The target was an antibiotic biosynthesis monooxygenase from Gammaproteobacteria.

Target sequence: MAIGMIARIKIQEGKNDEFEAVFKKLEAAVAENEDGCNFYSCHRTEDPNVYVVLEQYKDGDAMAAHGKSDHFRTFGREMGAFMDGRPDLEQLTSIS

Starting nanobody, numbered sequentially rather than by an antibody scheme: EVQLVESGGGLVQAGGSLRLSCVASGITFDMPMNAWYRQPPGNERDWVATIYYFFPHYADSVKGRFTVSRDNAKNTLYLQMNSLEPEDTATYYCWDYLRNIWGQGTLVTVSS

The predicted pose of the binder on its target:
Amino acid sequence: MAIGMIARIKIQEGKNDEFEAVFKKLEAAVAENEDGCNFYSCHRTEDPNVYVVLEQYKDGDAMAAHGKSDHFRTFGREMGAFMDGRPDLEQLTSIS
Amino acid sequence: EVQLVESGGGLVQAGGSLRLSCVASGITFDMPMNAWYRQPPGNERDWVATIYYFFPHYADSVKGRFTVSRDNAKNTLYLQMNSLEPEDTATYYCWDYLRNIWGQGTLVTVSS
Repeated sequence: MAIGMIARIKIQEGKNDEFEAVFKKLEAAVAENEDGCNFYSCHRTEDPNVYVVLEQYKDGDAMAAHGKSDHFRTFGREMGAFMDGRPDLEQLTSIS
Repeated sequence: EVQLVESGGGLVQAGGSLRLSCVASGITFDMPMNAWYRQPPGNERDWVATIYYFFPHYADSVKGRFTVSRDNAKNTLYLQMNSLEPEDTATYYCWDYLRNIWGQGTLVTVSS
């Protein structure tokens, strides 16, 4: 069963352009390098300081590989400069 | 079968330092997230620090004084606590998000 993840990320006020630019690089790297990731997409919300990332992994090993990847470590560090606090995470199991 | 065991608590004078450890057994400490919480005497459990994959996050009350880290080779989560204040007195708990399990806690008492 696939593992879904909702990550809610609050950013520092006024850092939208910087955060989005780094996140687009991360999205591209995930698409290129993570065969086990079905989708990985960051979305704006009605709160301009809050983004939601929708993620799905084929299994737990794929999710672990995402977290250990060089691209996630690199771009995650860059976007961390624009974040305000810890991400809020919700893990899901697919029905199929 | 997965257990988290905290250690390193004790009595320390204000301004002092302690390093807490949380050892996982039964599995490798894993992503996406592990955290430290604390429960002051007679109060609710408060968030202290989180390590999200490799990225630390801190409550405002501990920023600059506490450092969270994880050593995968030792299967251990750490909390380095510097410049301790009496307000830091609490039982400190380790948390594993993936399995939603808690350790039993280690008491830190900071005297003035």

All structures and binding effects here were predicted from computer models, not measured.

The first variant was p.Tyr52Phe+p.Leu98Met, in the nanobody's CDR2 and CDR3. The starting design could not be placed reliably on the target, so neither old residue had known partners. The variant's predicted engagement with the target faded. Its placement was also uncertain, leaving no contacts to explain the drop.

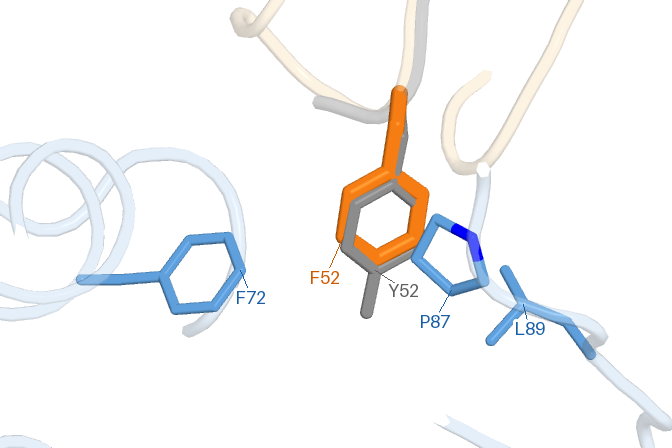
The p.Tyr52Phe substitution near target Phe72, Pro87 and Leu89, with the old side chain gray, the new one orange and target residues blue. Only one of the repeated predictions is pictured each time, with dashes for its possible hydrogen bonds; the text follows the consensus of the predictions, so the two can differ.

Also made from the starting design, p.Phe55Val+p.Leu98Asp replaced two hydrophobic residues whose partners were unknown. The predicted effect was weaker binding. Shrinking one side chain and charging the other may have removed useful nonpolar surface, but no dependable model emerged to support that idea.

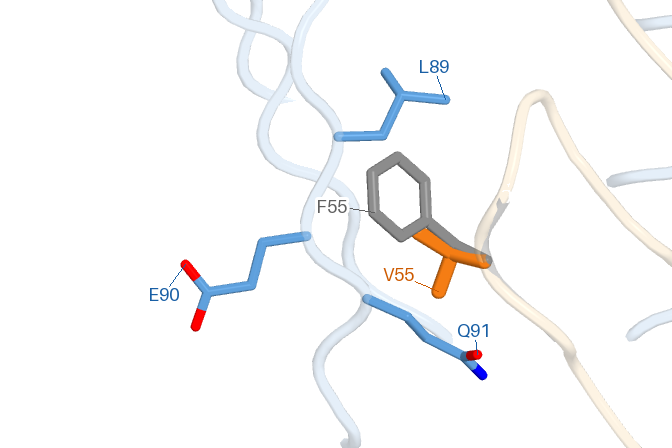
The p.Phe55Val substitution with target Leu89, Glu90 and Gln91, the old binder laid onto the new pose.

In p.Pro32Val+p.Tyr97Gln, the substitutions fell in CDR1 and CDR3, again at positions without established contacts. Binding was predicted to be stronger than that of the starting design, and this variant became the current lead. The nanobody now had a credible pose. Val32 rested against target Met63, while Gln97 hydrogen-bonded to target Asp88 and the backbone of Leu89. A small hydrophobic group suits methionine, and a flexible amide can reach a strand's exposed backbone, so either could have helped.

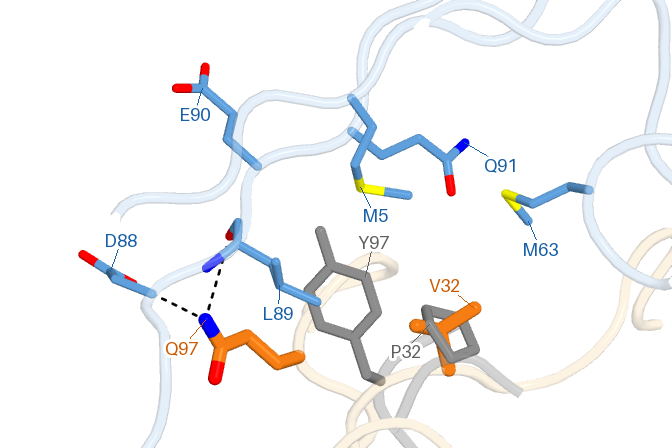
The p.Pro32Val+p.Tyr97Gln substitutions with target Met5, Met63, Asp88, Leu89, Glu90 and Gln91.

Next, p.Tyr52Ile+p.Phe55Thr replaced two CDR2 aromatics. Tyr52 had lain against target Pro87 and Leu89, and Phe55 against the helix bearing Phe72, Gly76 and Arg77. Predicted engagement faded sharply, and the pose became unreliable. The shorter, branched side chains probably covered less of those surfaces, though their separate effects were unknown.

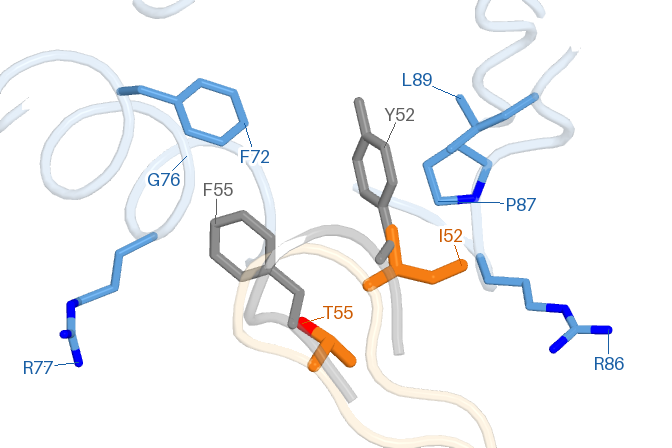
The p.Tyr52Ile+p.Phe55Thr substitutions with target Phe72, Gly76, Arg77, Arg86, Pro87 and Leu89.

On its own, p.Phe55Tyr added a hydroxyl to the ring that touched target Phe72, Gly76 and Arg77. The computed effect was much weaker binding, with no trustworthy placement. Glycine lets a neighboring ring approach a helix closely, so there may have been little room for an extra polar group.

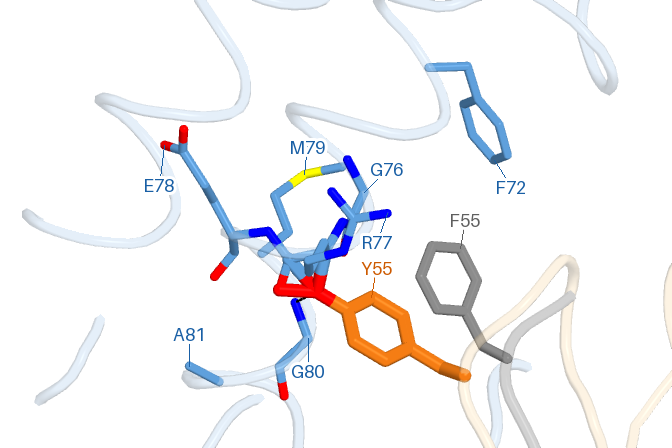
The p.Phe55Tyr substitution with target Phe72 and the stretch from Gly76 to Ala81.

With p.Tyr52Lys, a flexible, charged chain replaced the ring lying against target Pro87 and Leu89. Predicted binding was far weaker than that of the current lead, and the model no longer settled on a pose. Lysine was plausibly a poor match for this nonpolar patch, with target Arg86 nearby carrying the same charge.

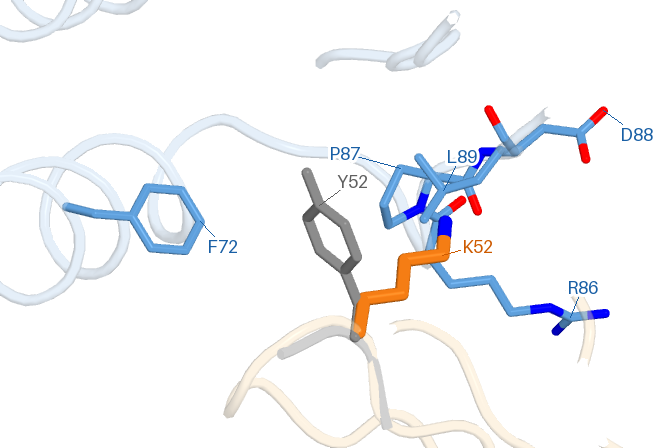
The p.Tyr52Lys variant laid onto the earlier design's pose, with target Phe72, Arg86, Pro87, Asp88 and Leu89.

The p.Thr50Gln+p.Tyr53Val variant changed two other CDR2 positions. Thr50 had touched target Arg86, and Tyr53 had covered Gly67 and Phe72. Modelled engagement fell steeply, and the placement became uncertain. Valine probably could not span the helix as a ring did, although the longer side chain at 50 may also have interfered.

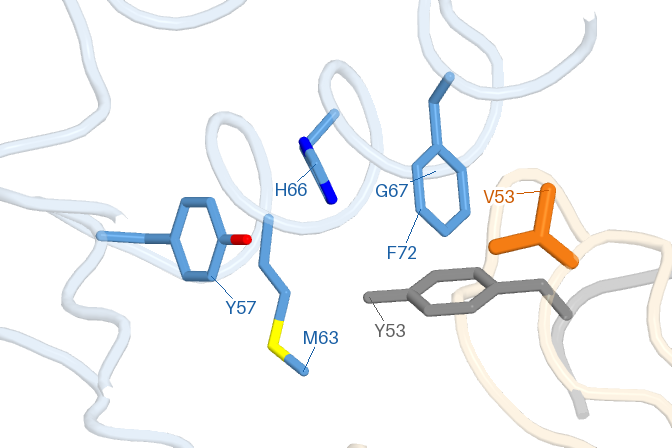
The p.Tyr53Val substitution with target Tyr57, Met63, His66, Gly67 and Phe72.

Then came p.His57Phe. This CDR2 histidine had contacted target Gly85 and Arg86 and hydrogen-bonded to the Arg86 backbone. The predicted effect was much stronger binding, making this the current lead. Phe57 gave up the hydrogen bond but spread across target Met83, Gly85, Arg86 and Pro87. Elsewhere, binder Asp30 gained a salt bridge with target Lys68, and binder Phe55 left Phe72. Burying the loop's methionine and proline under a nonpolar ring was apparently worth more than the lost polar bond.

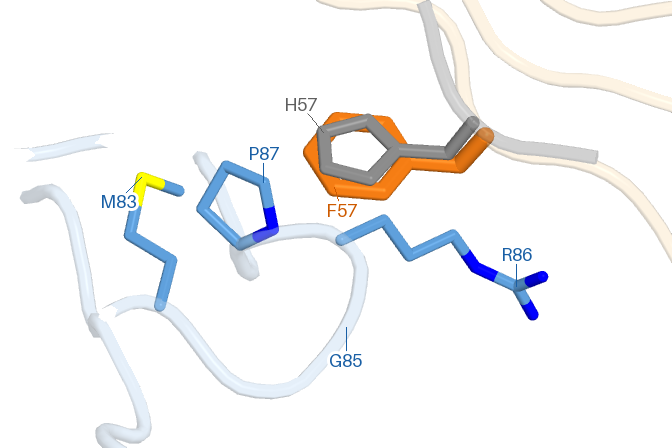
The p.His57Phe substitution with target Met83, Gly85, Arg86 and Pro87.

In p.Phe57Met+p.Leu98Met, methionine replaced both that ring and the CDR3 leucine touching target Met5, Leu89 and Gln91. Binding was predicted to be far weaker than that of the current lead. Met98 kept the same partners, whereas Met57 held Arg86 and Pro87 but lost Met83 and Gly85. New contacts from binder Met33 to target Arg86 and binder Phe55 to target Arg77 did not compensate. Reduced loop coverage was a plausible cause, though p.Leu98Met was never tested alone.

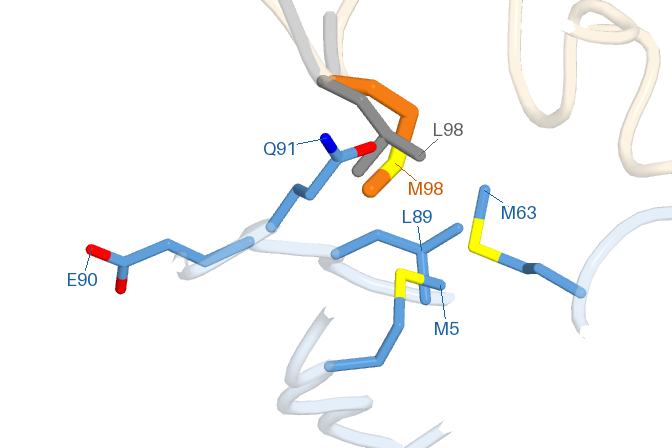
The p.Leu98Met substitution with target Met5, Met63, Leu89, Glu90 and Gln91.

The p.Tyr52Thr+p.Tyr53Glu variant removed neighboring rings, the first touching target Pro87 and Leu89 and the second Gly67 and Phe72. Its predicted engagement dropped heavily, and no reliable pose remained. A small polar residue and an acid probably both suited these largely nonpolar surfaces poorly.

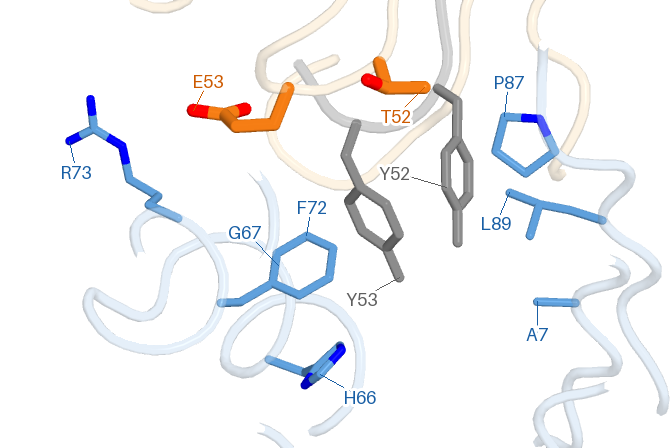
The p.Tyr52Thr+p.Tyr53Glu substitutions with target Ala7, His66, Gly67, Phe72, Arg73, Pro87 and Leu89.

With p.Met33Phe+p.Phe55Leu, CDR1 gained a ring and CDR2 lost one. Met33 had touched target Pro87 and Leu89, while Phe55 by then touched only Gly76. The modelled effect was much stronger binding, and this became the current lead. Phe33 bridged target Met5, Met63 and Leu89, while Leu55 merely grazed Gly76, Met79, Gly80 and Met83.

The surrounding contacts shifted too. Binder Phe29 traded target Met63 and Gln91 for Asp61, target Ala64 passed from binder Asp30 to Val32, and binder Gln97 settled against Leu89. Filling the hydrophobic space between the target's strands and helix with Phe33 was an attractive explanation, but the two substitutions were not separated.

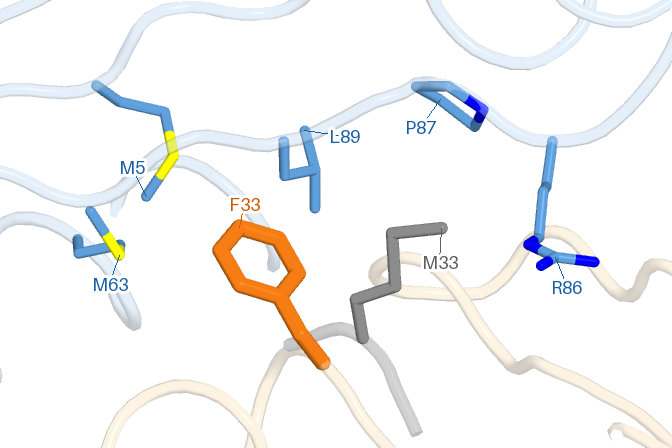
The p.Met33Phe substitution with target Met5, Met63, Arg86, Pro87 and Leu89.

Those positions changed again in p.Phe33Glu+p.Leu55Phe, replacing the ring among target Met5, Met63 and Leu89 and the leucine skimming Gly76, Met79, Gly80 and Met83. Predicted binding fell far below that of the current lead. Glu33 retained only Leu89, while Phe55 met Gly76, Arg77 and Gly80. Binder Thr50 gained a hydrogen bond to target Arg86, but Phe29 lost target Gly60 and Asp61, and Val32 lost Ala64. Since earlier leads had carried Phe55, the charge in a hydrophobic site was the likelier culprit.

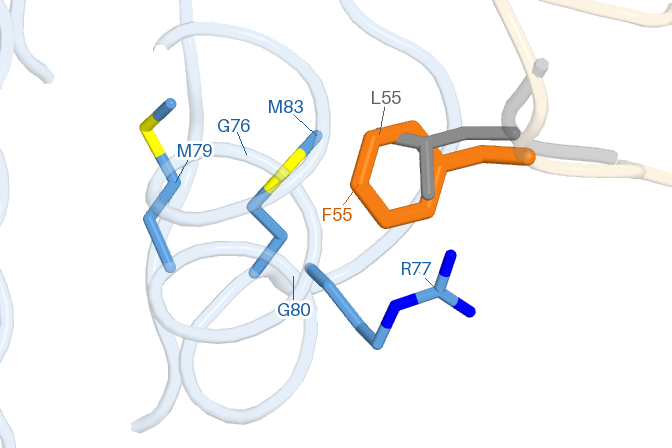
The p.Leu55Phe substitution with target Gly76, Arg77, Met79, Gly80 and Met83.

The single substitution p.Phe57Leu put an aliphatic side chain where the ring had covered target Met83, Gly85, Arg86 and Pro87. Predicted engagement faded greatly, and the pose became doubtful. Together with the histidine and methionine results, this suggested that the loop needed a side chain that was both flat and nonpolar.

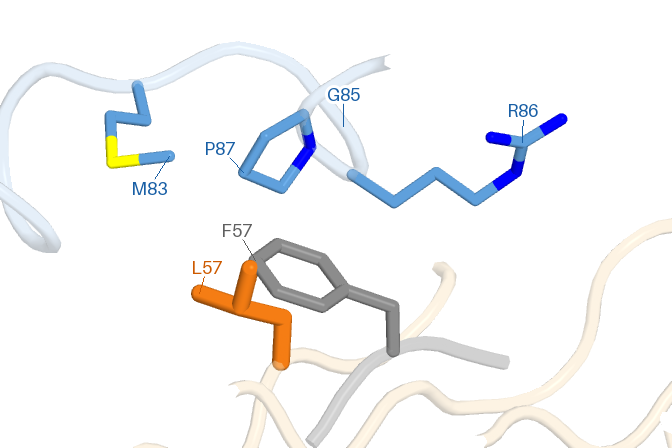
The p.Phe57Leu substitution with target Met83, Gly85, Arg86 and Pro87.

In p.Tyr52Ser, a hydroxyl remained but the ring against target Pro87 and Leu89 was removed. The expected effect was much weaker binding. Ser52 only brushed Leu89, and contacts from binder Thr50 to target Arg86 and binder Gln97 to target Leu89 disappeared. Tyrosine's bulk probably supported this part of the interface. Its hydroxyl's role stayed open, because phenylalanine had been tried only alongside another substitution and without a reliable pose.

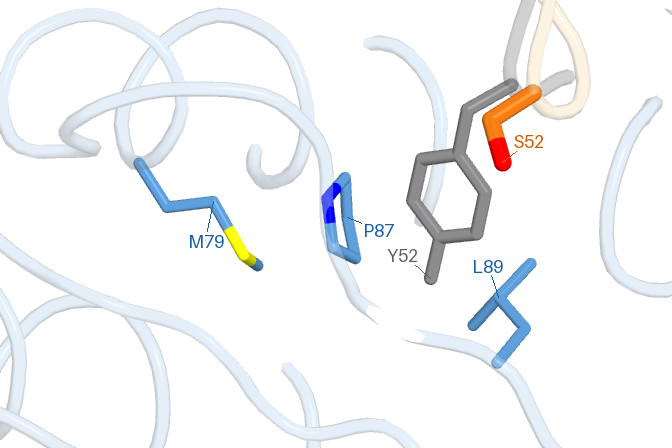
The p.Tyr52Ser substitution with target Met79, Pro87 and Leu89.

The p.Thr28Arg+p.Phe54Trp variant enlarged a CDR1 residue at the fringe of target Asp61 and a CDR2 ring lying along Phe72, Arg73, Gly76 and Arg77. Its binding was computed to be far weaker than that of the current lead. Arg28 formed no salt bridge and still only skimmed Asp61, while Trp54 lost Phe72. Binder Thr50 exchanged its packing against target Arg86 for a hydrogen bond, Leu98 reached target Ile3, and Gln97 left Leu89. The larger ring may have fitted the helix poorly, though a cost from arginine could not be excluded.

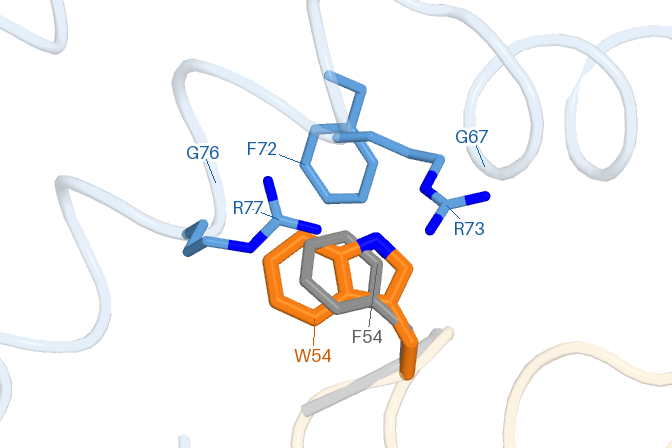
The p.Phe54Trp substitution with target Gly67, Phe72, Arg73, Gly76 and Arg77.

The p.Tyr53Phe+p.Phe54Leu variant trimmed two helix-facing residues. Tyr53 had touched target Met63, His66, Gly67 and Phe72, and Phe54 had touched Phe72, Arg73, Gly76 and Arg77. Predicted engagement faded. Phe53 kept the same partners, but Leu54 lost Gly76, and binder Thr50 slipped off target Arg86. Leucine probably covered the helix less fully, although the missing hydroxyl at 53 may also have mattered.

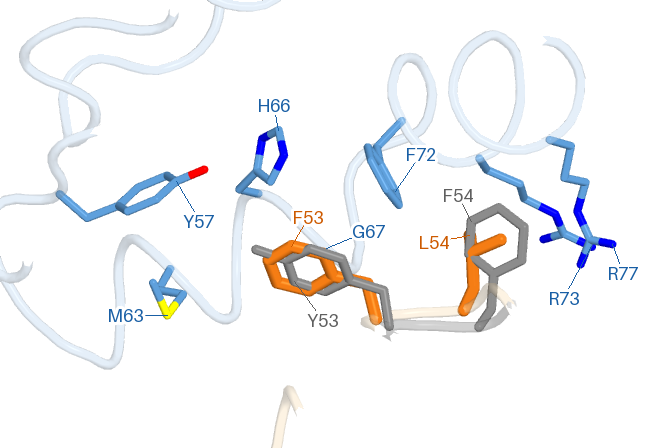
The p.Tyr53Phe+p.Phe54Leu substitutions with target Tyr57, Met63, His66, Gly67, Phe72, Arg73 and Arg77.

The best design overall therefore carried p.Pro32Val+p.Met33Phe+p.Phe55Leu+p.His57Phe+p.Tyr97Gln. It had a confidently modelled interface and was predicted to bind far better than the starting design.

Final sequence: EVQLVESGGGLVQAGGSLRLSCVASGITFDMVFNAWYRQPPGNERDWVATIYYFLPFYADSVKGRFTVSRDNAKNTLYLQMNSLEPEDTATYYCWDQLRNIWGQGTLVTVSS

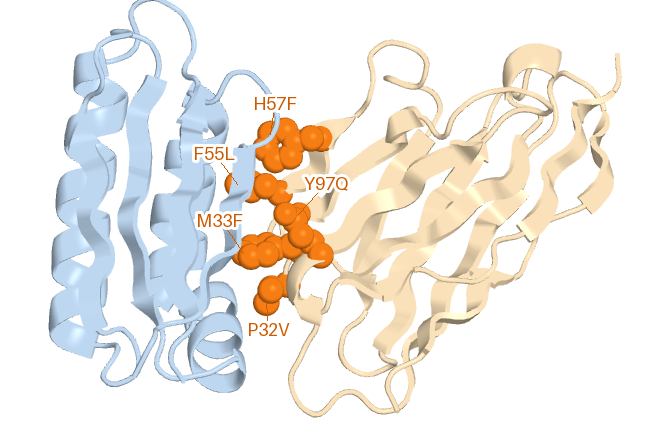
The whole final complex, with the target pale blue, the binder pale orange and side chains that differ from the start shown as orange spheres.

Overall, the predictions favored broad nonpolar contact made by well-fitted rings. The best-supported binder residues were Phe57 over the target's Met83 to Pro87 loop and Tyr52 against Pro87 and Leu89, since each outperformed alternatives in single substitutions. Paired substitutions also pointed to Phe33 among target Met5, Met63 and Leu89, Tyr53 against Met63, His66, Gly67 and Phe72, and Phe54 along Phe72, Arg73, Gly76 and Arg77.

Around that core, binder Phe29 and Val32 covered the helix from target Gly60 to Ala64, Asp30 paired with Lys68, and Trp47 and Thr50 flanked Arg86. Binder Gln97 ended up resting against target Leu89 without its earlier hydrogen bonds, while Leu98 touched Met63 and Gln91 and hydrogen-bonded to the latter through its own backbone. Position 55 made only light contact and accepted leucine.

The predictions disfavored variants with charges at binder positions 33, 52 or 53, non-aromatic residues at 52, 53, 54 or 57, tryptophan at 54, or tyrosine at 55. They favored covering the target's methionines, proline, leucine and exposed glycines closely, even at the price of a hydrogen bond.